The target is an OB domain-containing protein from Candidatus Bathyarchaeota.

Target sequence: MDSVKIGDLRPGMENVDLRVRVLRLKEPREITTYTGLEHVLVEGEVEDQTGRAVLTVWNDMIGQLEGVEVGAVAELRSCFITSFQGVIHINVGRGSEIIDPGRREEGEGGRGEDGGPEG

Starting nanobody, numbered sequentially along its chain: QLQLQESGPGLVKPSETLSLTCTVSGGSVSSRGDYWGWIRQPPGKGLEWIGHIDDRGRTKYNPSLENRVTISVDTSKNQFSLKLSSVTAADTAVYYCARLGEGGDEPGEFKIDYRGQGTLVTVSS

Predicted starting complex, target first:
Amino acid sequence: MDSVKIGDLRPGMENVDLRVRVLRLKEPREITTYTGLEHVLVEGEVEDQTGRAVLTVWNDMIGQLEGVEVGAVAELRSCFITSFQGVIHINVGRGSEIIDPGRREEGEGGRGEDGGPEG
Amino acid sequence: QLQLQESGPGLVKPSETLSLTCTVSGGSVSSRGDYWGWIRQPPGKGLEWIGHIDDRGRTKYNPSLENRVTISVDTSKNQFSLKLSSVTAADTAVYYCARLGEGGDEPGEFKIDYRGQGTLVTVSS
Repeated sequence: MDSVKIGDLRPGMENVDLRVRVLRLKEPREITTYTGLEHVLVEGEVEDQTGRAVLTVWNDMIGQLEGVEVGAVAELRSCFITSFQGVIHINVGRGSEIIDPGRREEGEGGRGEDGGPEG
Repeated sequence: QLQLQESGPGLVKPSETLSLTCTVSGGSVSSRGDYWGWIRQPPGKGLEWIGHIDDRGRTKYNPSLENRVTISVDTSKNQFSLKLSSVTAADTAVYYCARLGEGGDEPGEFKIDYRGQGTLVTVSS
């Protein structure tokens, strides 16, 4: 995980795992591939200590963005890397995962903490 | 506004060469980072990518067609063209010229950025 940074990315890399901070996420949009398949994507911007890159999350993988907030750190797994006009794109596609390490189960002890009781 | 217009014969005899031209206006075939391609849709079937050419003249073709396909650019006329040799009835389709870009949920896929209205080419004696 921590062995790959944005500054290390090159077009054509596959099965890339990395940890990034999400700077922004745009609204979903539709595109048609050259074989006529309809795809949906969400574009965004991510960073780590070495740089920034465009994030592109495809199709069913977009559901993995649920709960990932702007400013959060996310773990990306099995991504592939493309480039357009010198801009690196980290693609979350078929077989990729987004893991939000900030997600944790609430403590069940008492009750009244954060949330108060039930809430 | 980018416009793409296909032109060429709508009827081609078997064994001859299908030849189409796409005229680009509102943009340039030499724009860096753009891909210019041909796709087709046989009657009742899905789209099939034929091939594309980039701003530096580099081509890539569908392996199933590559022995019969030539795509070229004429920058002085702002056009790109398709030649498909040795046609048969299986080549009957609506042919579209398009601007393509990298995109898709797997490596190596392209998205259709802009597509012409298409032109039907029928292969028949």

All structures and changes in binding described here are computed predictions, not measurements.

## Round 1: I112D

After I112D, the binder is predicted to hold the target far more loosely than the starting design does. Ile112, in the binder's CDR3 loop, rests against target Thr33 and Tyr34 and forms a backbone hydrogen bond with target Thr32. With aspartate, no reliable binding arrangement emerges, probably because a charged group is costly to bury where a hydrophobic side chain sat. The starting design remains the running best.

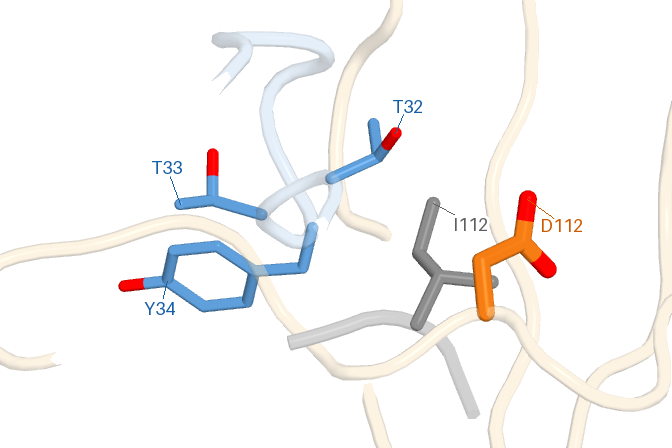
I112D is laid onto the earlier design's pose, with the old side chain in gray, the new one in orange and target Thr32, Thr33 and Tyr34 in blue. These views use one predicted model apiece and draw its polar contacts as dashes; some don't hold up in repeat predictions, and the text doesn't count them.

## Round 2: P107T

P107T is worth a look, because it greatly impairs predicted binding. The binder's Pro107, also in CDR3, lies against target Glu14 and Phe80, whereas the threonine variant cannot be placed with confidence. Proline offers a nonpolar ring and restricts the backbone, and the more polar, more flexible threonine may fall short in both roles.

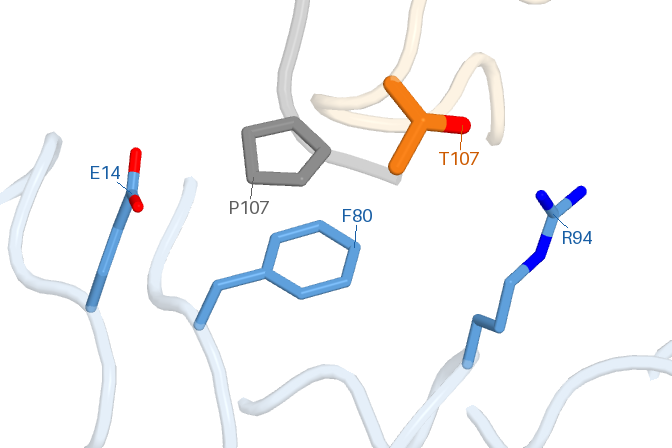
P107T is overlaid on the earlier pose beside target Glu14, Phe80 and Arg94.

## Round 3: P107I

For the P107I variant, the computed strength of binding shrinks sharply. Isoleucine is hydrophobic and might seem a natural partner for target Phe80, yet it gives no dependable complex. Nonpolar character alone apparently cannot replace the proline.

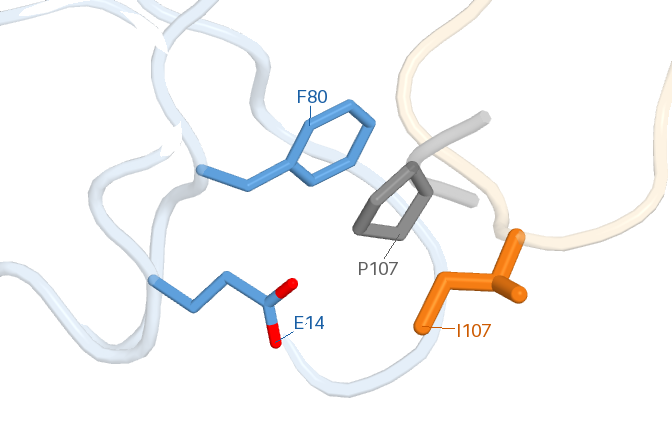
P107I is set onto the earlier pose next to target Glu14 and Phe80.

## Round 4: P107L

Our model suggests that P107L severely hinders recognition of the target. Unlike threonine and isoleucine, leucine does not branch next to the backbone, but the binder's placement is again uncertain. All three replacements lack proline's ring, so its compact shape or its hold on the loop probably matters. Pro107 stays.

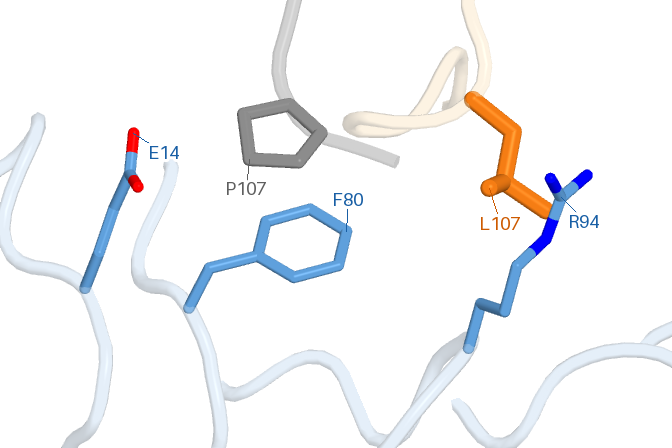
P107L is superimposed on the earlier pose with target Glu14, Phe80 and Arg94.

## Round 5: K111L

If K111L is made, binding to the target is predicted to be better. The binder's Lys111, in CDR3, touches target Ile31 but brings a positive charge close to target Arg29. Leucine keeps the Ile31 contact and adds target Thr33, likely relieving repulsion while suiting the nonpolar surface.

Elsewhere, binder Trp49 meets target Thr35, and binder Glu109 gains a hydrogen bond to target His39. Binder Leu47 leaves target Gly36, and binder Ile112 lets go of target Thr32 and Thr33. K111L is carried forward.

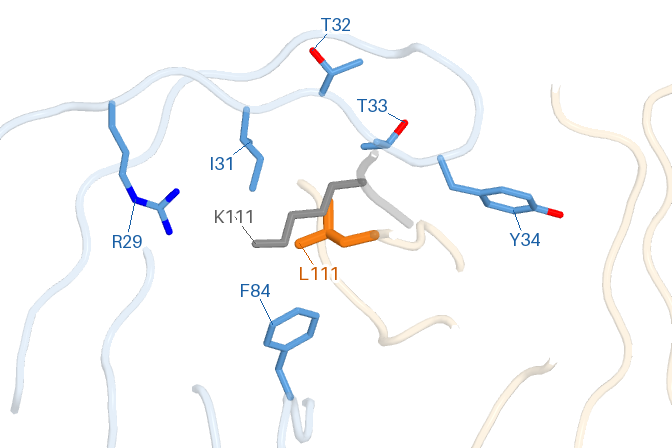
K111L is shown among target Arg29, Ile31, Thr32, Thr33, Tyr34 and Phe84.

## Round 6: G104Q

Bottom line on G104Q: much poorer predicted binding. In the running best, the backbone of CDR3 residue Gly104 hydrogen-bonds to target Trp58. The glutamine variant finds no convincing fit, perhaps because this close approach leaves little room for a side chain or needs a backbone shape that glycine adopts easily. Gly104 is retained.

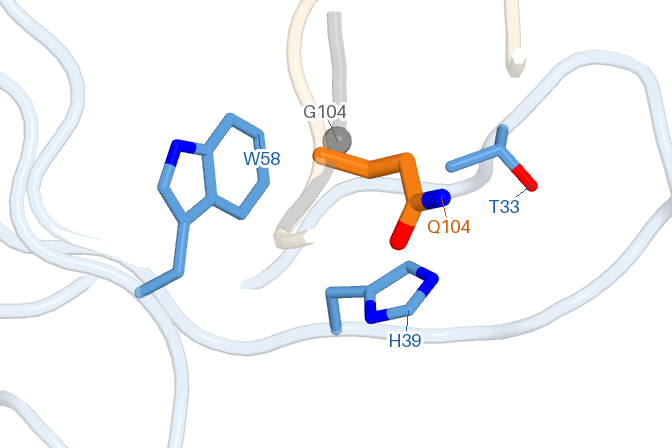
G104Q is shown near target Thr33, His39 and Trp58.

## Round 7: D105Y+D113A

After D105Y+D113A, the binder is expected to hold the target more tightly than the running best does. Both positions lie in CDR3. Asp105 contacts target Trp58 and Arg94 and hydrogen-bonds to target Asn59. Tyrosine spreads further, across the target's His39, Trp58, Asn59, Asp60, Gly93 and Arg94. It trades the Asn59 hydrogen bond for one to Asp60 and preserves a backbone bond with Arg94.

At binder position 113, alanine gives up aspartate's hydrogen bond to target Gln85 and settles against target Phe84. Binder Glu102 also gains a backbone hydrogen bond to target Thr82, and binder Leu111 reaches target Trp58. Broader packing plausibly explains the gain, but neither substitution can be credited alone. Both join the running best.

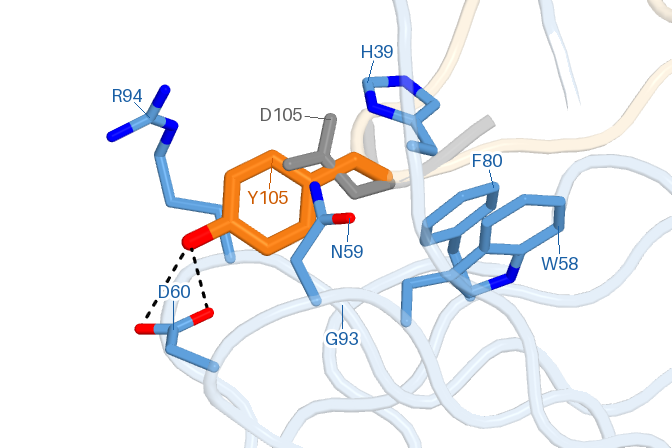
D105Y is shown with target His39, Trp58, Asn59, Asp60, Phe80, Gly93 and Arg94.

## Round 8: L100I+Y105H

L100I+Y105H deserves attention, because it badly impairs modelled binding. In the binder's CDR3, Leu100 leans on target Tyr34, while Tyr105 covers the patch around target Trp58. The variant yields no trustworthy complex. Isoleucine's different branching may fit poorly, and the shorter histidine may not reach target Asp60, but their effects cannot be separated. Neither is kept.

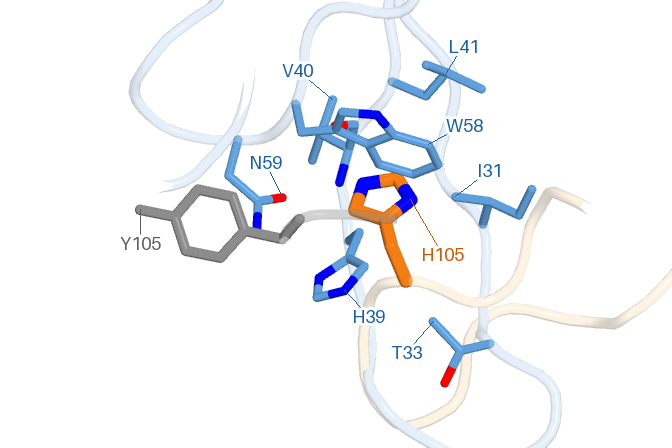
Y105H is laid onto the earlier pose near target residues including His39, Trp58 and Asn59.

## Round 9: E102M

For the E102M variant, the predicted strength of binding shrinks. Glutamate and methionine at this CDR3 position both touch target Thr82 and hydrogen-bond to it through the backbone, so the local contacts do not explain the drop. The effect may be indirect, since His52 in the binder's CDR2 loses a hydrogen bond to target Tyr34.

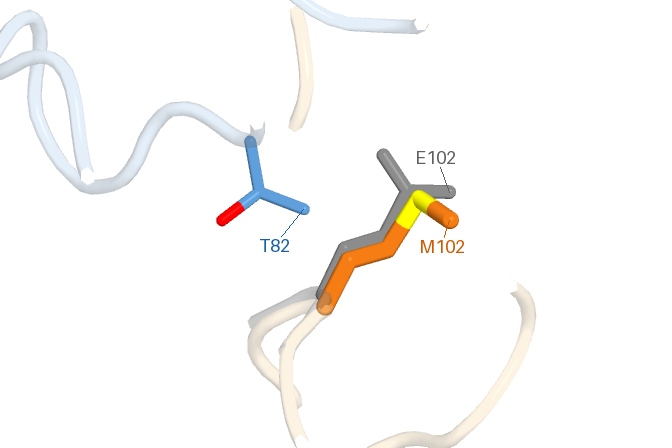
E102M is shown beside target Thr82.

## Round 10: E102Y

Our model suggests that E102Y strongly hinders recognition of the target. Again the contacts with target Thr82 survive, and again binder His52 loses a hydrogen bond to target Tyr34. Both replacements remove a negative charge, which may help position the binder's loops. Tyrosine's bulk could add a further penalty, though the contacts do not show why it fares worse. Glu102 stays.

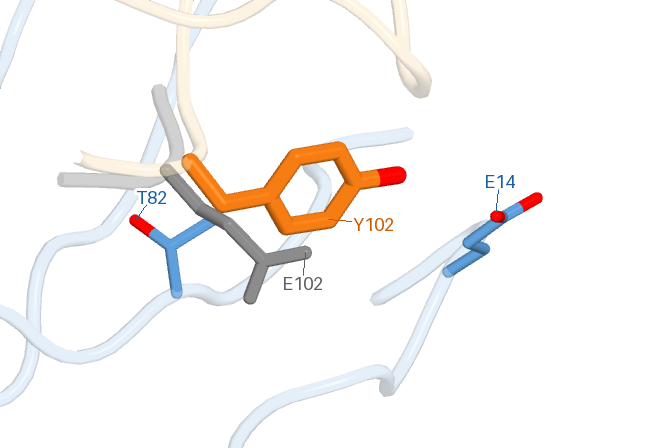
E102Y is shown with target Glu14 and Thr82.

## Round 11: D34N

If D34N is made, binding is expected to be comparable to that of the running best. The binder's Asp34, in CDR1, only grazes target Gln85, and asparagine makes no lasting contact with the target. Removing the negative charge while keeping a similar shape seems to matter little here, and the substitution is not adopted.

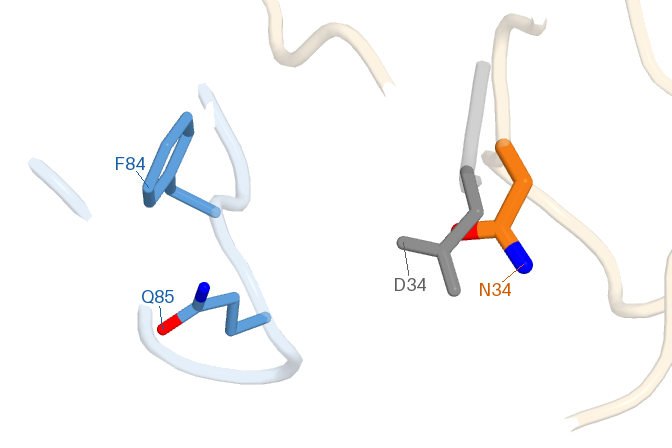
D34N is shown near target Phe84 and Gln85.

## Round 12: P107L+I112L

Bottom line on P107L+I112L: far poorer computed binding. In the running best, Pro107 sits against target Glu14 and Phe80, and Ile112 against target Tyr34. With both replaced, the binder has no well-defined position. P107L was already damaging alone in an earlier background and could account for the loss, so whether position 112 tolerates leucine remains open. Both are set aside.

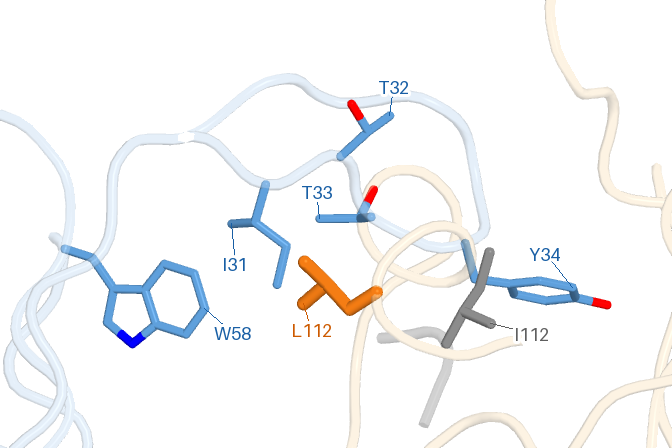
I112L is overlaid on the earlier pose with target Ile31, Thr32, Thr33, Tyr34 and Trp58.

## Round 13: Y105D+G108N

After Y105D+G108N, the modelled binder holds the target much more loosely than the running best does. Aspartate at binder position 105 forms a salt bridge with target Arg94 and a hydrogen bond to target Asn59, but gives up tyrosine's contacts with target His39, Asp60 and Gly93. Position 108, also in CDR3, has no consistent target contact as either glycine or asparagine.

In the binder's framework, Ile39 and Gly51 lose their contacts with target Tyr34, and Trp49 parts from target Thr35. A salt bridge may be a poor exchange for broad aromatic packing, although replacing glycine could also distort the loop. The running best is unchanged.

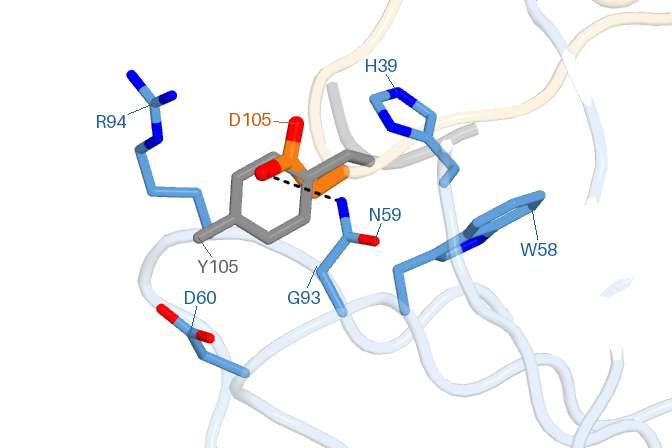
Y105D is shown among target His39, Trp58, Asn59, Asp60, Gly93 and Arg94.

## Round 14: F110Y

F110Y is worth a look, because it sharply impairs predicted binding. Either ring at this CDR3 position lies against target Tyr34, with the same backbone hydrogen bond. Binder His52, however, loses both its backbone and side-chain hydrogen bonding to that tyrosine. The added hydroxyl may disturb the way the binder closes around it. Phe110 is retained.

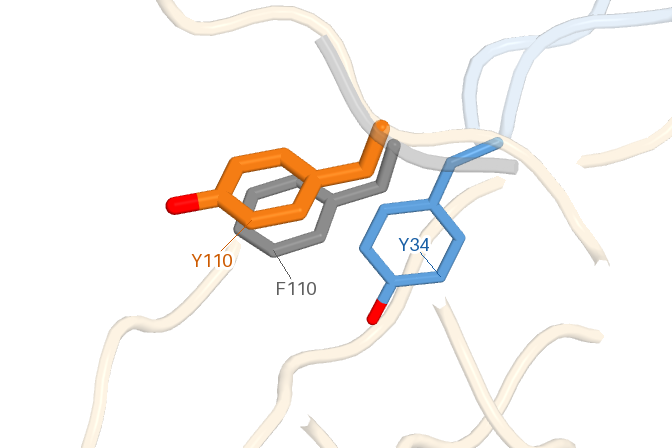
F110Y is shown beside target Tyr34.

## Round 15: D34R

For the D34R variant, the computed strength of binding grows. The binder's Asp34 only brushes target Gln85, and arginine has no persistent target contact, so direct interactions do not explain the gain. The changes appear in CDR3, where Leu111 meets target Phe84, Ala113 forms a backbone hydrogen bond to target Gln85, and Tyr114 rests on that same glutamine.

Since neutral asparagine made little difference, arginine's length or positive charge may be helping CDR3 settle. D34R is carried forward.

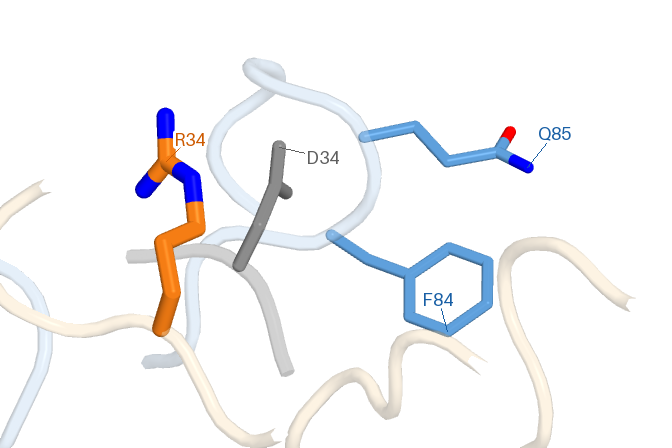
D34R is shown with target Phe84 and Gln85.

## Round 16: Y105F

Our model suggests that Y105F greatly hinders recognition of the target. Phenylalanine lacks only the hydroxyl of binder Tyr105. It keeps much of the packing and picks up target Met61, but loses target His39 and Asp60, including the hydrogen bond to the latter.

Binder Gly51, Glu102 and Ala113 also lose backbone hydrogen bonds to the target, and new contacts from binder Arg34, Leu47 and Ile112 do not appear to compensate. The hydroxyl probably anchors the ring at target Asp60 and helps align the wider interface. Tyr105 stays.

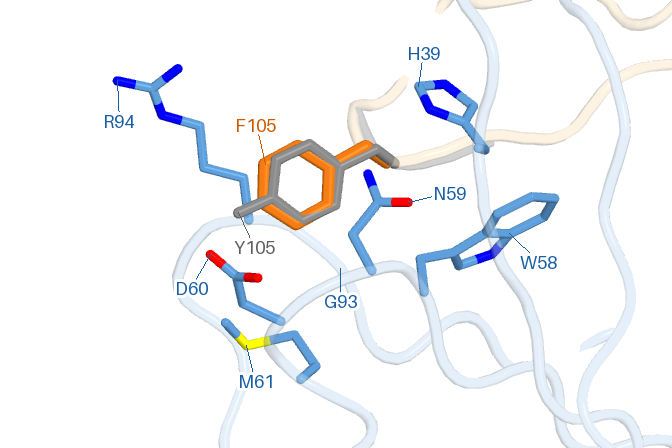
Y105F is shown among target His39, Trp58, Asn59, Asp60, Met61, Gly93 and Arg94.

## What this target wants from a binder

The best design overall carries D34R+D105Y+K111L+D113A and is predicted to bind far better than the starting nanobody.

Final sequence: QLQLQESGPGLVKPSETLSLTCTVSGGSVSSRGRYWGWIRQPPGKGLEWIGHIDDRGRTKYNPSLENRVTISVDTSKNQFSLKLSSVTAADTAVYYCARLGEGGYEPGEFLIAYRGQGTLVTVSS

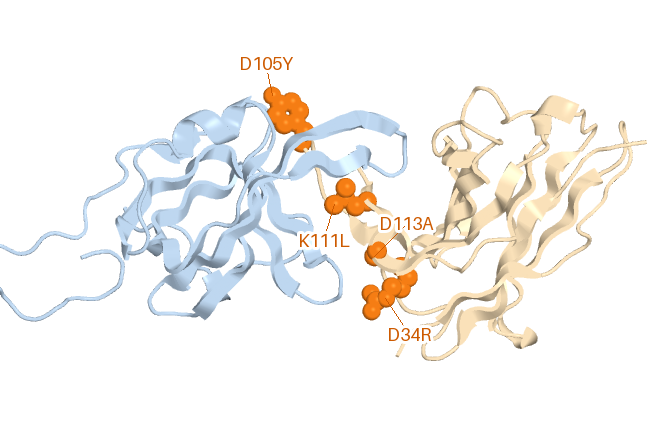
The final complex is shown with the target in pale blue, the binder in pale orange and the side chains that differ from the start as orange spheres.

The predictions favor an interface carried mainly by CDR3. Target Tyr34 is a focal point, surrounded by that loop's Leu100, Phe110 and Ile112 together with binder Ile39, Trp49, Gly51 and His52. Here the preference is for phenylalanine at binder position 110 and a hydrophobic isoleucine at 112. At 111, leucine suits the surface around target Ile31 better than a lysine near target Arg29.

Around target Trp58, Asp60 and Arg94, the predictions favor glycine at binder position 104 and tyrosine, hydroxyl included, at 105, with binder Glu106 supplying a salt bridge to target Arg94. They prefer proline at 107 against target Phe80 and glutamate at 102 beside target Thr82. Near target Phe84 and Gln85, binder Ala113 fits, although it is never tested alone, and binder Arg34 seems to help indirectly.

The changes to avoid in the binder are aspartate at 112, glutamine at 104, methionine or tyrosine at 102, and the loss of proline at 107. Even conservative exchanges call for care, since adding a hydroxyl at 110 and removing one at 105 each carry a large predicted cost.